Designing a minibinder against cytochrome c oxidase assembly factor 6

This site on cytochrome c oxidase assembly factor 6, from Saccharomycetales, mixes aromatic and aliphatic side chains with lysines, arginines and aspartates along a surface of helices and loop. A binder has to cover the nonpolar groups without stranding the charges beside them away from water or a partner.

The target sequence is: MGLFSSSSSQQSSTTVAPNRSKREQCWESRDLYLDCLEQNKIDNPNDVKKYQEELKKCQKQSDAFDRDCAKSWVSYFKDKYVVDLKKERFLREMEEKGGKQLPFPIQRK

The starting design, a helical minibinder of 86 residues, is: EELDEEEIEELAEDIEETAKDYYIFAVLIYDKSKDKKKALKYAKKETEKLKKKYKQKGLERLYRIIKKRIKKGIKELEKYLDELEQ

All structures and binding changes here are computed predictions, not measurements. Each variant is made from the parent, meaning the best design so far, and edits always refer to binder residues.

1. D31L replaces an aspartate on the binder's first helix that only grazes target Lys100. Set against the parent, the variant is indistinguishable in predicted binding. The leucine rests on target Pro103, and binder Ile24 picks up target Ile106. These added contacts with the target's C-terminal loop may be too peripheral to matter, and the edit is not kept.

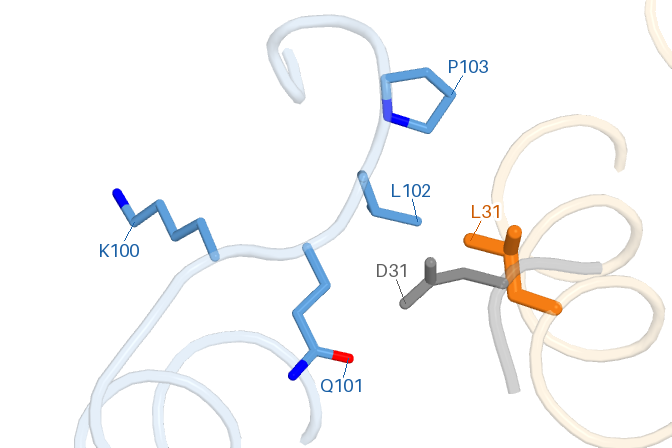
D31L is shown near target Lys100, Leu102 and Pro103, with the old side chain gray, the new one orange and the target's residues blue. Throughout, dashed lines are the polar contacts of just the one model drawn; the text goes by what most predictions agree on, which may be fewer bonds.

2. D4Y, L11W and V27L enlarge three side chains together. Binder Asp4, in the opening loop, has no steady partner; on the first helix, Leu11 lies against target Ser72, Trp73 and Tyr76, and Val27 against target Pro103 and Phe104. Under these edits, the interface is predicted to become weaker. The variant cannot be placed reliably on the target. Crowding at an already occupied position is plausible, but no single edit can be blamed, and the parent stays.

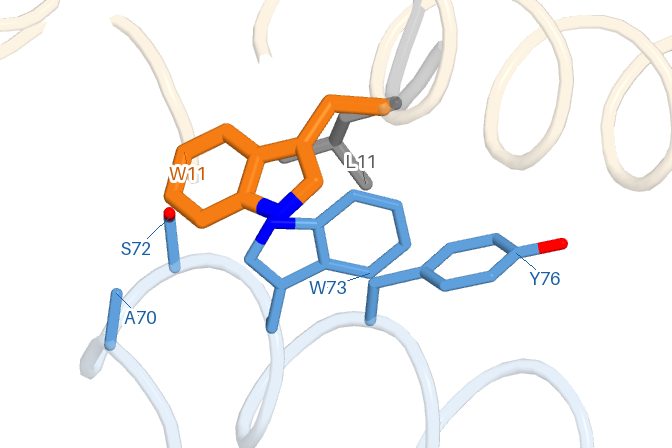
L11W is laid onto the parent's pose beside target Ser72, Trp73 and Tyr76.

3. L3V shortens a residue in the binder's opening loop that brushes target Ala70, Ser72 and Trp73. The variant is expected to keep the affinity of the parent. Valine makes the same faint contacts, while binder Glu1 loses its hold on target Ala70 and Lys71, which suggests that those contacts contribute little. Leucine is retained.

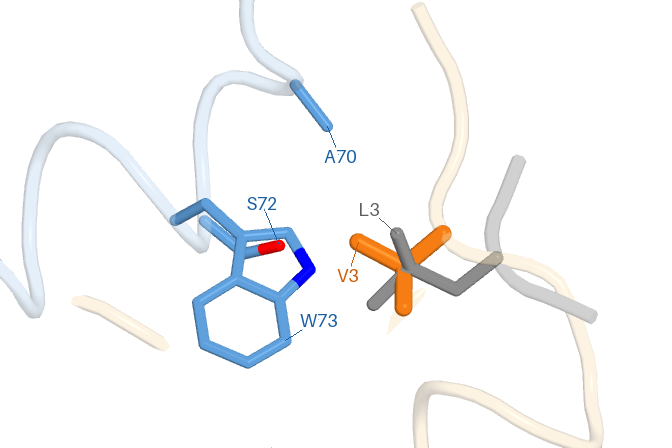
L3V is shown with target Ala70, Ser72 and Trp73.

4. E17D shortens a first-helix glutamate that forms a salt bridge with target Arg108. Compared with the parent, the variant shows about the same modelled binding. The aspartate gives up the bridge and only skims target Gln107. Binder Thr18 also loses its hydrogen bond to target Tyr76, while binder Ile24 gains target Ile106. Either the changes offset each other or the bridge is worth little, as is common for ion pairs exposed to water. The edit is set aside.

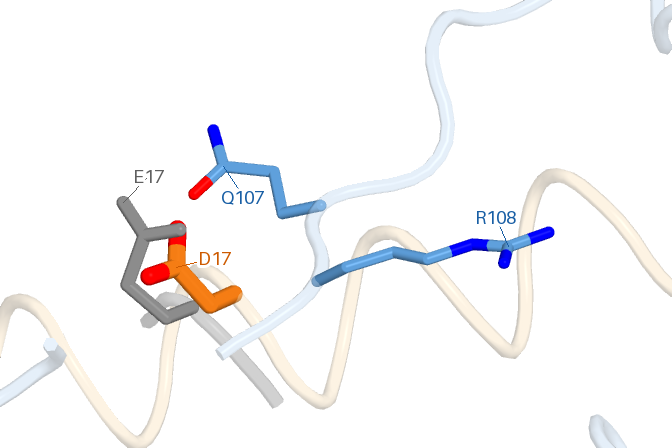
E17D is shown with target Gln107 and Arg108.

5. E7W, Y22W and I24R all fall on the first helix, where Glu7 lightly touches target Trp73, Tyr22 sits against target Val83, and Ile24 meets target Phe104. The variant is predicted to lose affinity and is dropped. No dependable pose emerges to explain the loss. Arginine puts a charge at a nonpolar contact and the tryptophans demand room, so any of the three could contribute.

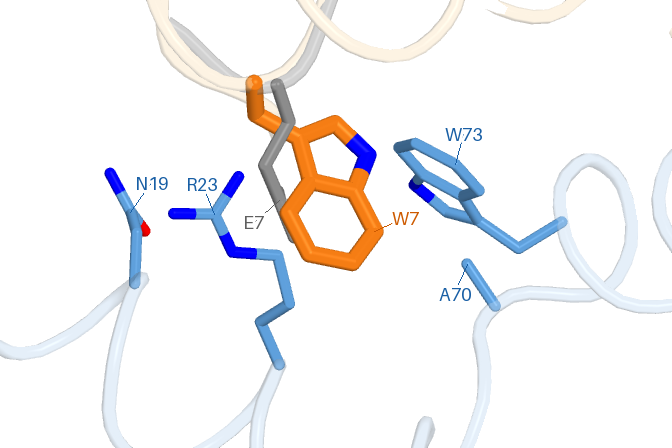
E7W is laid onto the parent's pose near target Asn19, Arg23 and Trp73.

6. T18Y, D21L and I24M alter the middle of the first helix. Binder Thr18 hydrogen-bonds to target Tyr76 and touches Val83; binder Asp21 contacts target Val83 and pairs with Lys87, close to the like charge of Asp84; binder Ile24 meets target Phe104. Set against the parent, the variant is inferior in predicted binding. Its placement is uncertain, so the cause is unresolved, although the larger side chains may not fit against the target helix. None of the edits is carried forward.

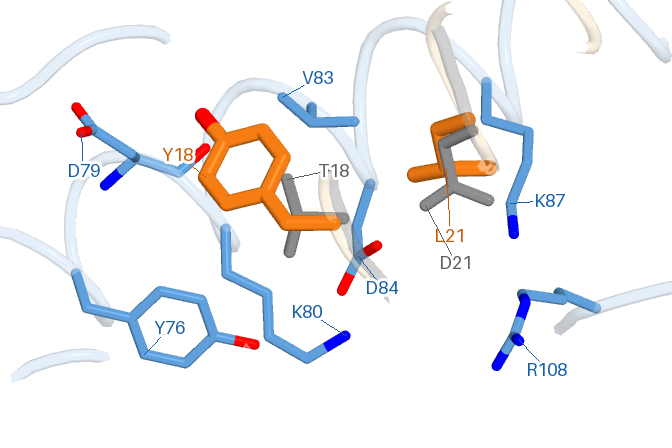
D21L and T18Y are laid onto the parent's pose among target Tyr76, Lys80, Val83, Asp84 and Lys87.

7. Y54F removes the hydroxyl from a second-helix tyrosine that lies against target Ser72 and Tyr76 and hydrogen-bonds to the latter's backbone. Under this edit, the interface is predicted to become much stronger. The binder shifts, and the phenylalanine settles against target Trp73 and Tyr76. Binder Glu7 gains a salt bridge with target Arg23 and binder Leu11 reaches target Trp27, while binder Glu1 releases target Ala70 and Lys71. A ring with no hydroxyl to satisfy probably sits more easily among these aromatics, allowing a better fit overall. This variant becomes the parent.

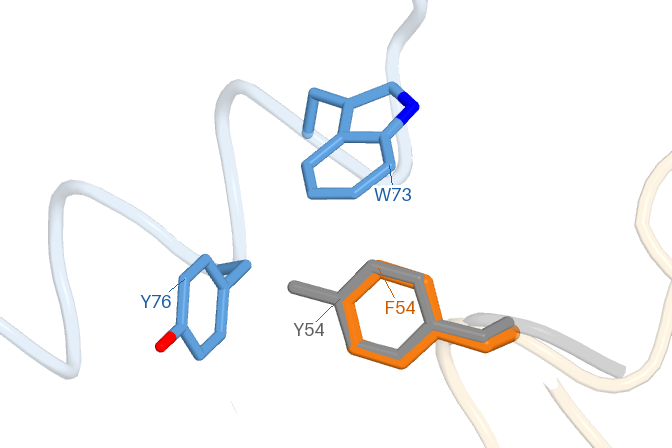
Y54F is shown with target Trp73 and Tyr76, with the old binder laid onto the new pose.

8. E7F, L50Q and F54L change the glutamate paired with target Arg23, a second-helix leucine resting on target Tyr76, and the ring against target Trp73 and Tyr76. The variant is expected to lose a great deal of affinity, and it has no trustworthy pose. Together the edits remove an ion pair and reduce the nonpolar cover over the target's aromatics, a likely explanation, though their shares cannot be separated. The parent stands.

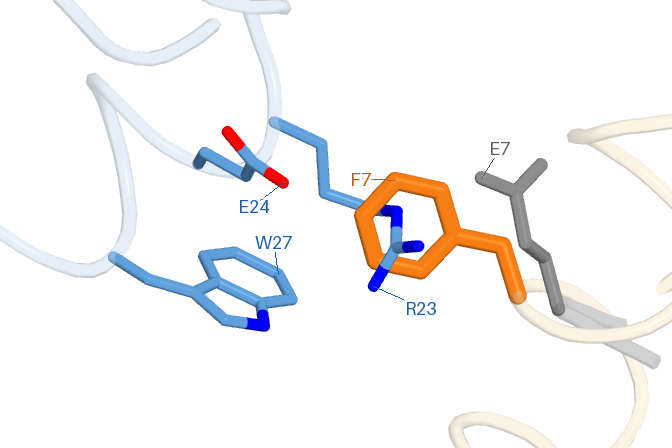
E7F is laid onto the parent's pose beside target Arg23, Glu24 and Trp27.

9. I24F puts a ring in place of an isoleucine that, in the parent's pose, touches target Leu102 and Ile106. Set against the parent, the variant is superior in computed binding. The phenylalanine reaches Lys87, Phe90 and Leu91 on the target helix as well as Phe104 and Ile106 on the target loop. Binder Thr18 gains a hydrogen bond to target Lys80 and binder Leu28 meets target Phe104, though binder Asp21 stops packing against target Lys87. The ring appears to fill a largely nonpolar space between helix and loop that isoleucine cannot span. The edit is carried forward.

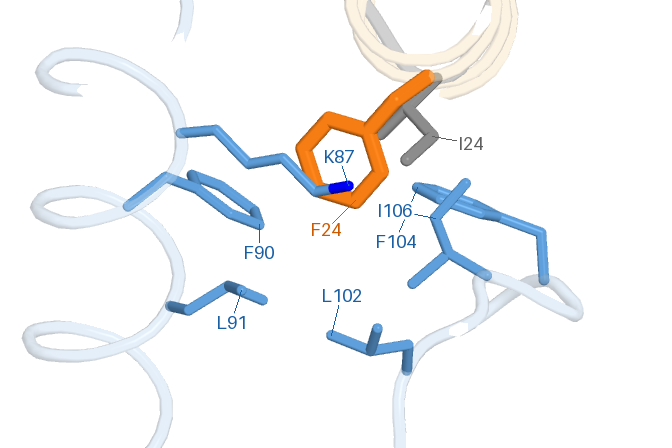
I24F is shown among target Lys87, Phe90, Leu91, Leu102, Phe104 and Ile106.

10. D21S, K51L and L59Y come together. Binder Asp21 touches target Val83 and bridges to Lys87 while lying near Asp84; binder Lys51, on the second helix, has no steady contact; binder Leu59, in the following loop, grazes target Ser72 and Trp73. Under these edits, the modelled interface becomes stronger. Serine keeps the contact with target Val83, the new leucine finds no partner, and the tyrosine both packs against and hydrogen-bonds to target Trp73. Relief of repulsion from target Asp84 may outweigh the lost bridge, or the tyrosine may help, but neither effect is isolated. All three edits pass into the parent.

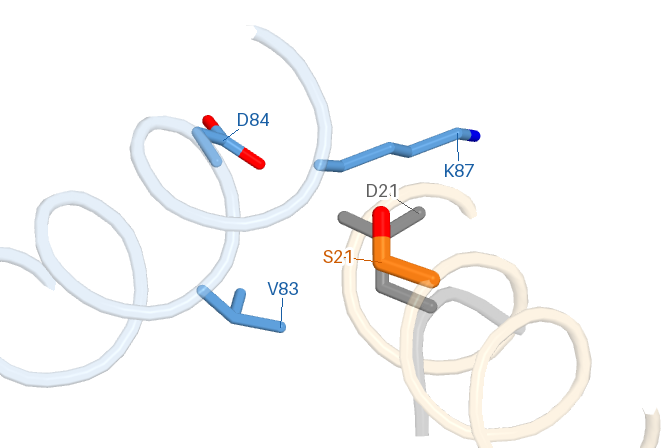
D21S is shown with target Val83, Asp84 and Lys87.

11. F25Y adds a hydroxyl to a first-helix ring that lies across target Val83, Lys86 and Lys87. The variant is predicted to lose affinity. The pose shifts, leaving the tyrosine with only target Lys86, and binder Tyr80 parts from target Pro105. A new hydrogen bond from binder Ser21 to target Asp84 does not make up the difference. The hydroxyl probably fits poorly on a surface formed by valine and the hydrocarbon stems of lysines, so phenylalanine stays.

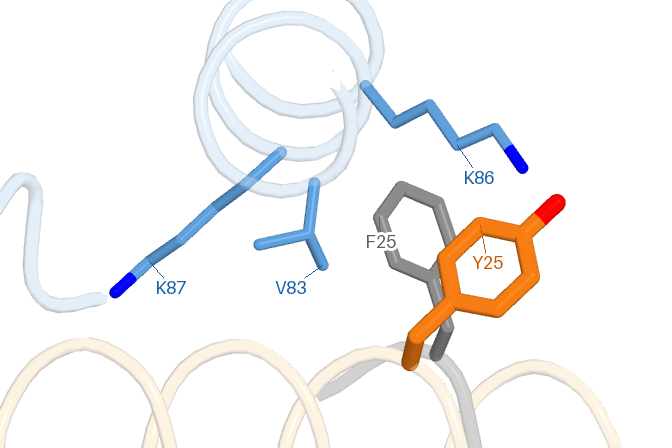
F25Y is shown with target Val83, Lys86 and Lys87.

12. L3V, I15E and Y80L affect separate parts of the binder. Its Leu3 now brushes target Asn19, its Ile15 lies against target Trp73 and Tyr76, and its Tyr80, on the third helix, covers target Phe104 and Pro105 while hydrogen-bonding to the backbone of Pro103 and Phe104. Compared with the parent, the variant is far inferior in predicted binding, and no reliable complex is obtained. A carboxylate among the aromatics and the loss of hydrogen bonds to the loop are both plausible causes. The edits are discarded.

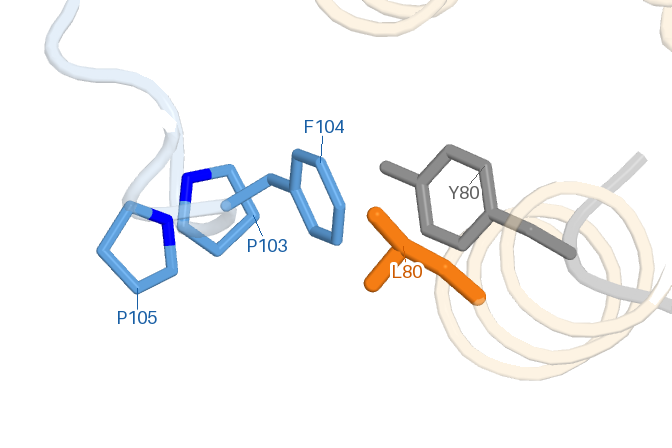
Y80L is laid onto the parent's pose beside target Pro103, Phe104 and Pro105.

13. L11R introduces a charge where leucine contacts target Trp27 and Trp73. Under this edit, the interface is predicted to become neither stronger nor weaker. Arginine keeps both tryptophan contacts, presumably through its long stem, but approaches the like charge of target Arg30. Binder Val27 gains target Ile106 and binder Phe54 gains target Ser72, while binder Tyr80 loses its hydrogen bond to target Pro103. Gains and costs may cancel, and the parent keeps leucine.

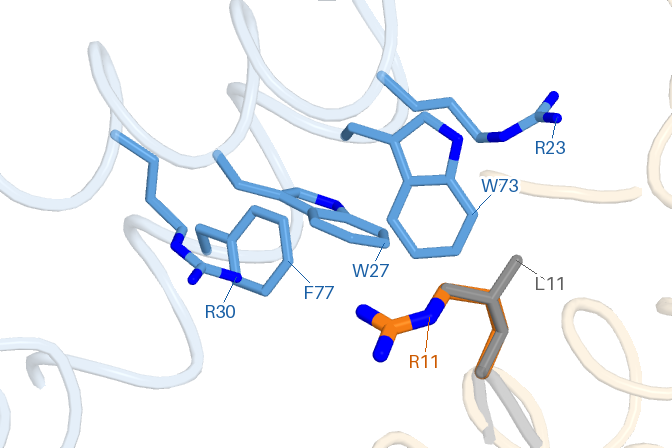
L11R is shown with target Trp27, Arg30 and Trp73.

14. F24D substitutes a small acid for the ring that contacts target Lys87, Phe90, Leu91 and Phe104. The variant is expected to suffer a large loss of affinity. Aspartate forms a salt bridge with target Lys87 and still touches Phe104, but it leaves Phe90 and Leu91, and binder Tyr80 loses target Pro105. An ion pair seems a poor exchange for filling this nonpolar space. Phenylalanine is retained.

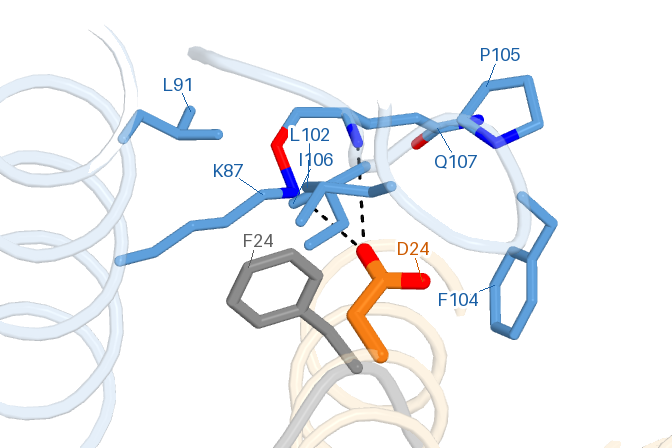
F24D is shown among target Lys87, Leu91, Phe104 and Pro105.

15. D4Q neutralizes an opening-loop residue in marginal contact with target Arg20. Set against the parent, the variant cannot be told apart in modelled binding. Glutamine has no steady partner, and binder Tyr80 loses its hydrogen bond to target Pro103. The original charge probably lies too far out to contribute much, and the edit is not adopted.

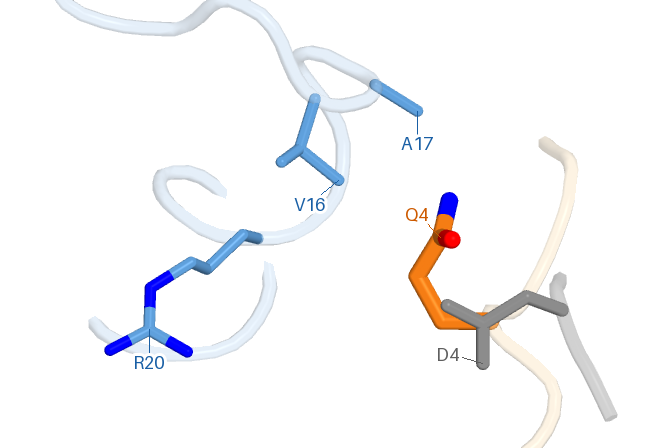
D4Q is shown near target Val16, Ala17 and Arg20.

16. Y59E replaces the loop tyrosine that leans on target Trp73 and hydrogen-bonds to it. Under this edit, the computed interface stays about as strong. Glutamate hydrogen-bonds to target Ser72 and Trp73; binder Lys53 gains packing against target Asp79, and binder Asp14 loses its salt bridge with target Lys80. A ring thus appears dispensable here, at least when hydrogen bonding remains. The parent is unchanged.

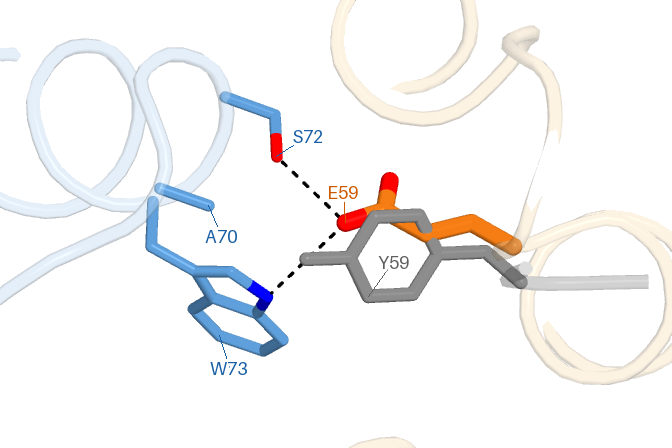
Y59E is shown with target Ala70, Ser72 and Trp73.

17. Q56M changes a glutamine in the same loop that hydrogen-bonds to target Ser72. The variant is predicted to keep the parent's affinity. Methionine rests against that serine instead, binder Leu3 takes over from Glu7 in packing against target Arg23, and binder Tyr80 loses its bond to target Pro103. Polar and nonpolar contacts seem to serve similarly at this spot, and glutamine stays.

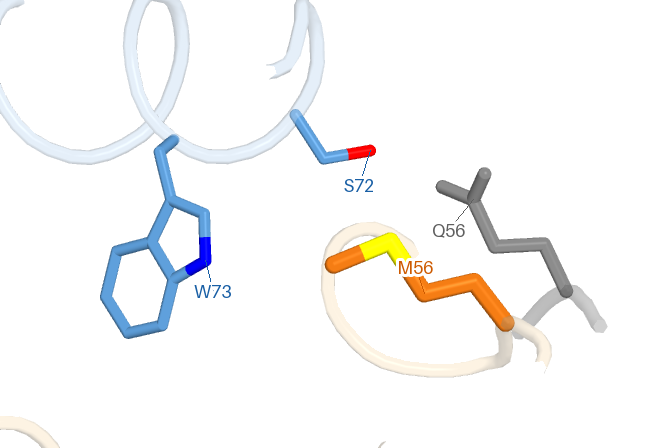
Q56M is shown with target Ser72 and Trp73.

18. E6K reverses the charge of a first-helix residue with no steady target contact. Compared with the parent, the variant is indistinguishable in predicted binding. Lysine likewise finds no partner, probably because the position faces solvent. The edit is not kept.

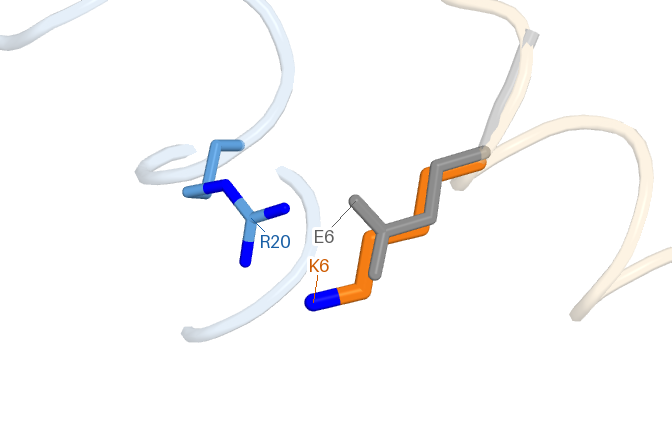
E6K is shown near target Arg20.

19. E17D returns on a parent in which the glutamate no longer has a steady target contact. Under this edit, the interface is expected to be neither stronger nor weaker. Aspartate just reaches target Lys80 and Lys109, and binder Tyr80 loses target Pro105 without evident cost. The length of this acid seems unimportant in either pose, and the parent stands.

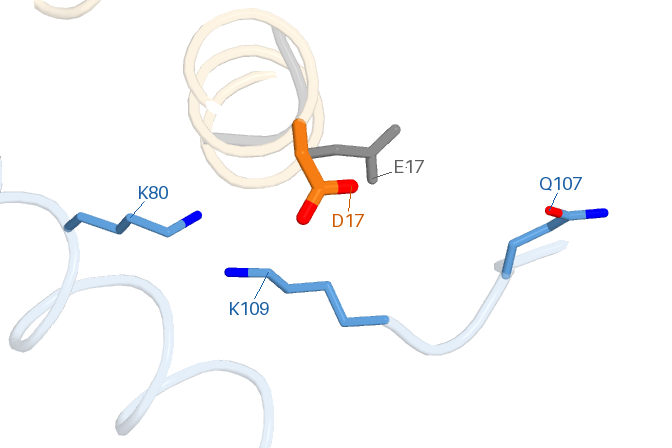
E17D is shown with target Lys80, Gln107 and Lys109.

The best design overall is variant 10, which carries D21S, I24F, K51L, Y54F and L59Y. It is predicted to bind far better than the starting design, and its interface is modelled with confidence.

Its sequence is: EELDEEEIEELAEDIEETAKSYYFFAVLIYDKSKDKKKALKYAKKETEKLLKKFKQKGYERLYRIIKKRIKKGIKELEKYLDELEQ

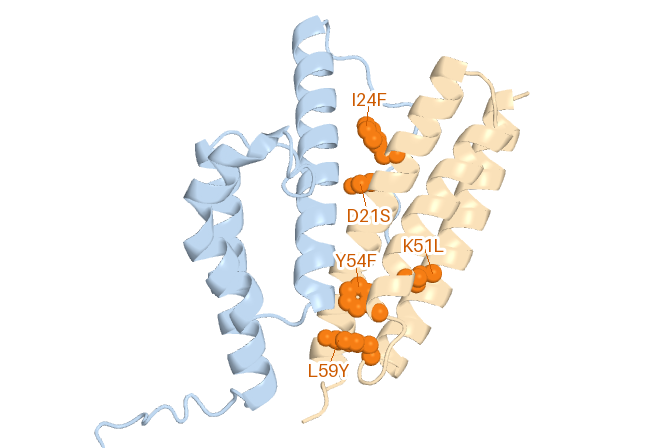
The whole final complex is shown with the target pale blue, the binder pale orange and the side chains that differ from the start as orange spheres.

The predictions favor a binder that covers two nonpolar patches with phenylalanine rings. At target Trp73 and Tyr76, binder position 54 does much better as phenylalanine than as tyrosine, with binder Ile15, Leu50 and Leu62 packing around the same patch. At target Phe90, Leu91 and Phe104, binder position 24 does better as phenylalanine than as isoleucine, and far better than as aspartate. Nearby, binder Phe25 is preferred to tyrosine over target Val83, Lys86 and Lys87.

Polar contacts surround these anchors in the model. Binder Glu7 and Glu10 pair with target Arg23, binder Asp14 and Thr18 engage target Tyr76 and Lys80, binder Lys53 pairs with target Asp79, and binder Tyr80 holds the target's loop, although their individual worth is untested. A small neutral residue at binder position 21 is a reasonable choice beside target Asp84, but its support comes only from a combined variant. Binder positions 3, 4, 6, 11, 17, 31, 56 and 59 accept the single edits tried without a clear predicted change. The predictions argue against adding a hydroxyl at binder position 25 or 54 and against trading the ring at 24 for a salt bridge; less specifically, they disfavor enlarging several interface residues at once or making the cover over target Trp73 and Tyr76 more polar at binder positions 15 and 50.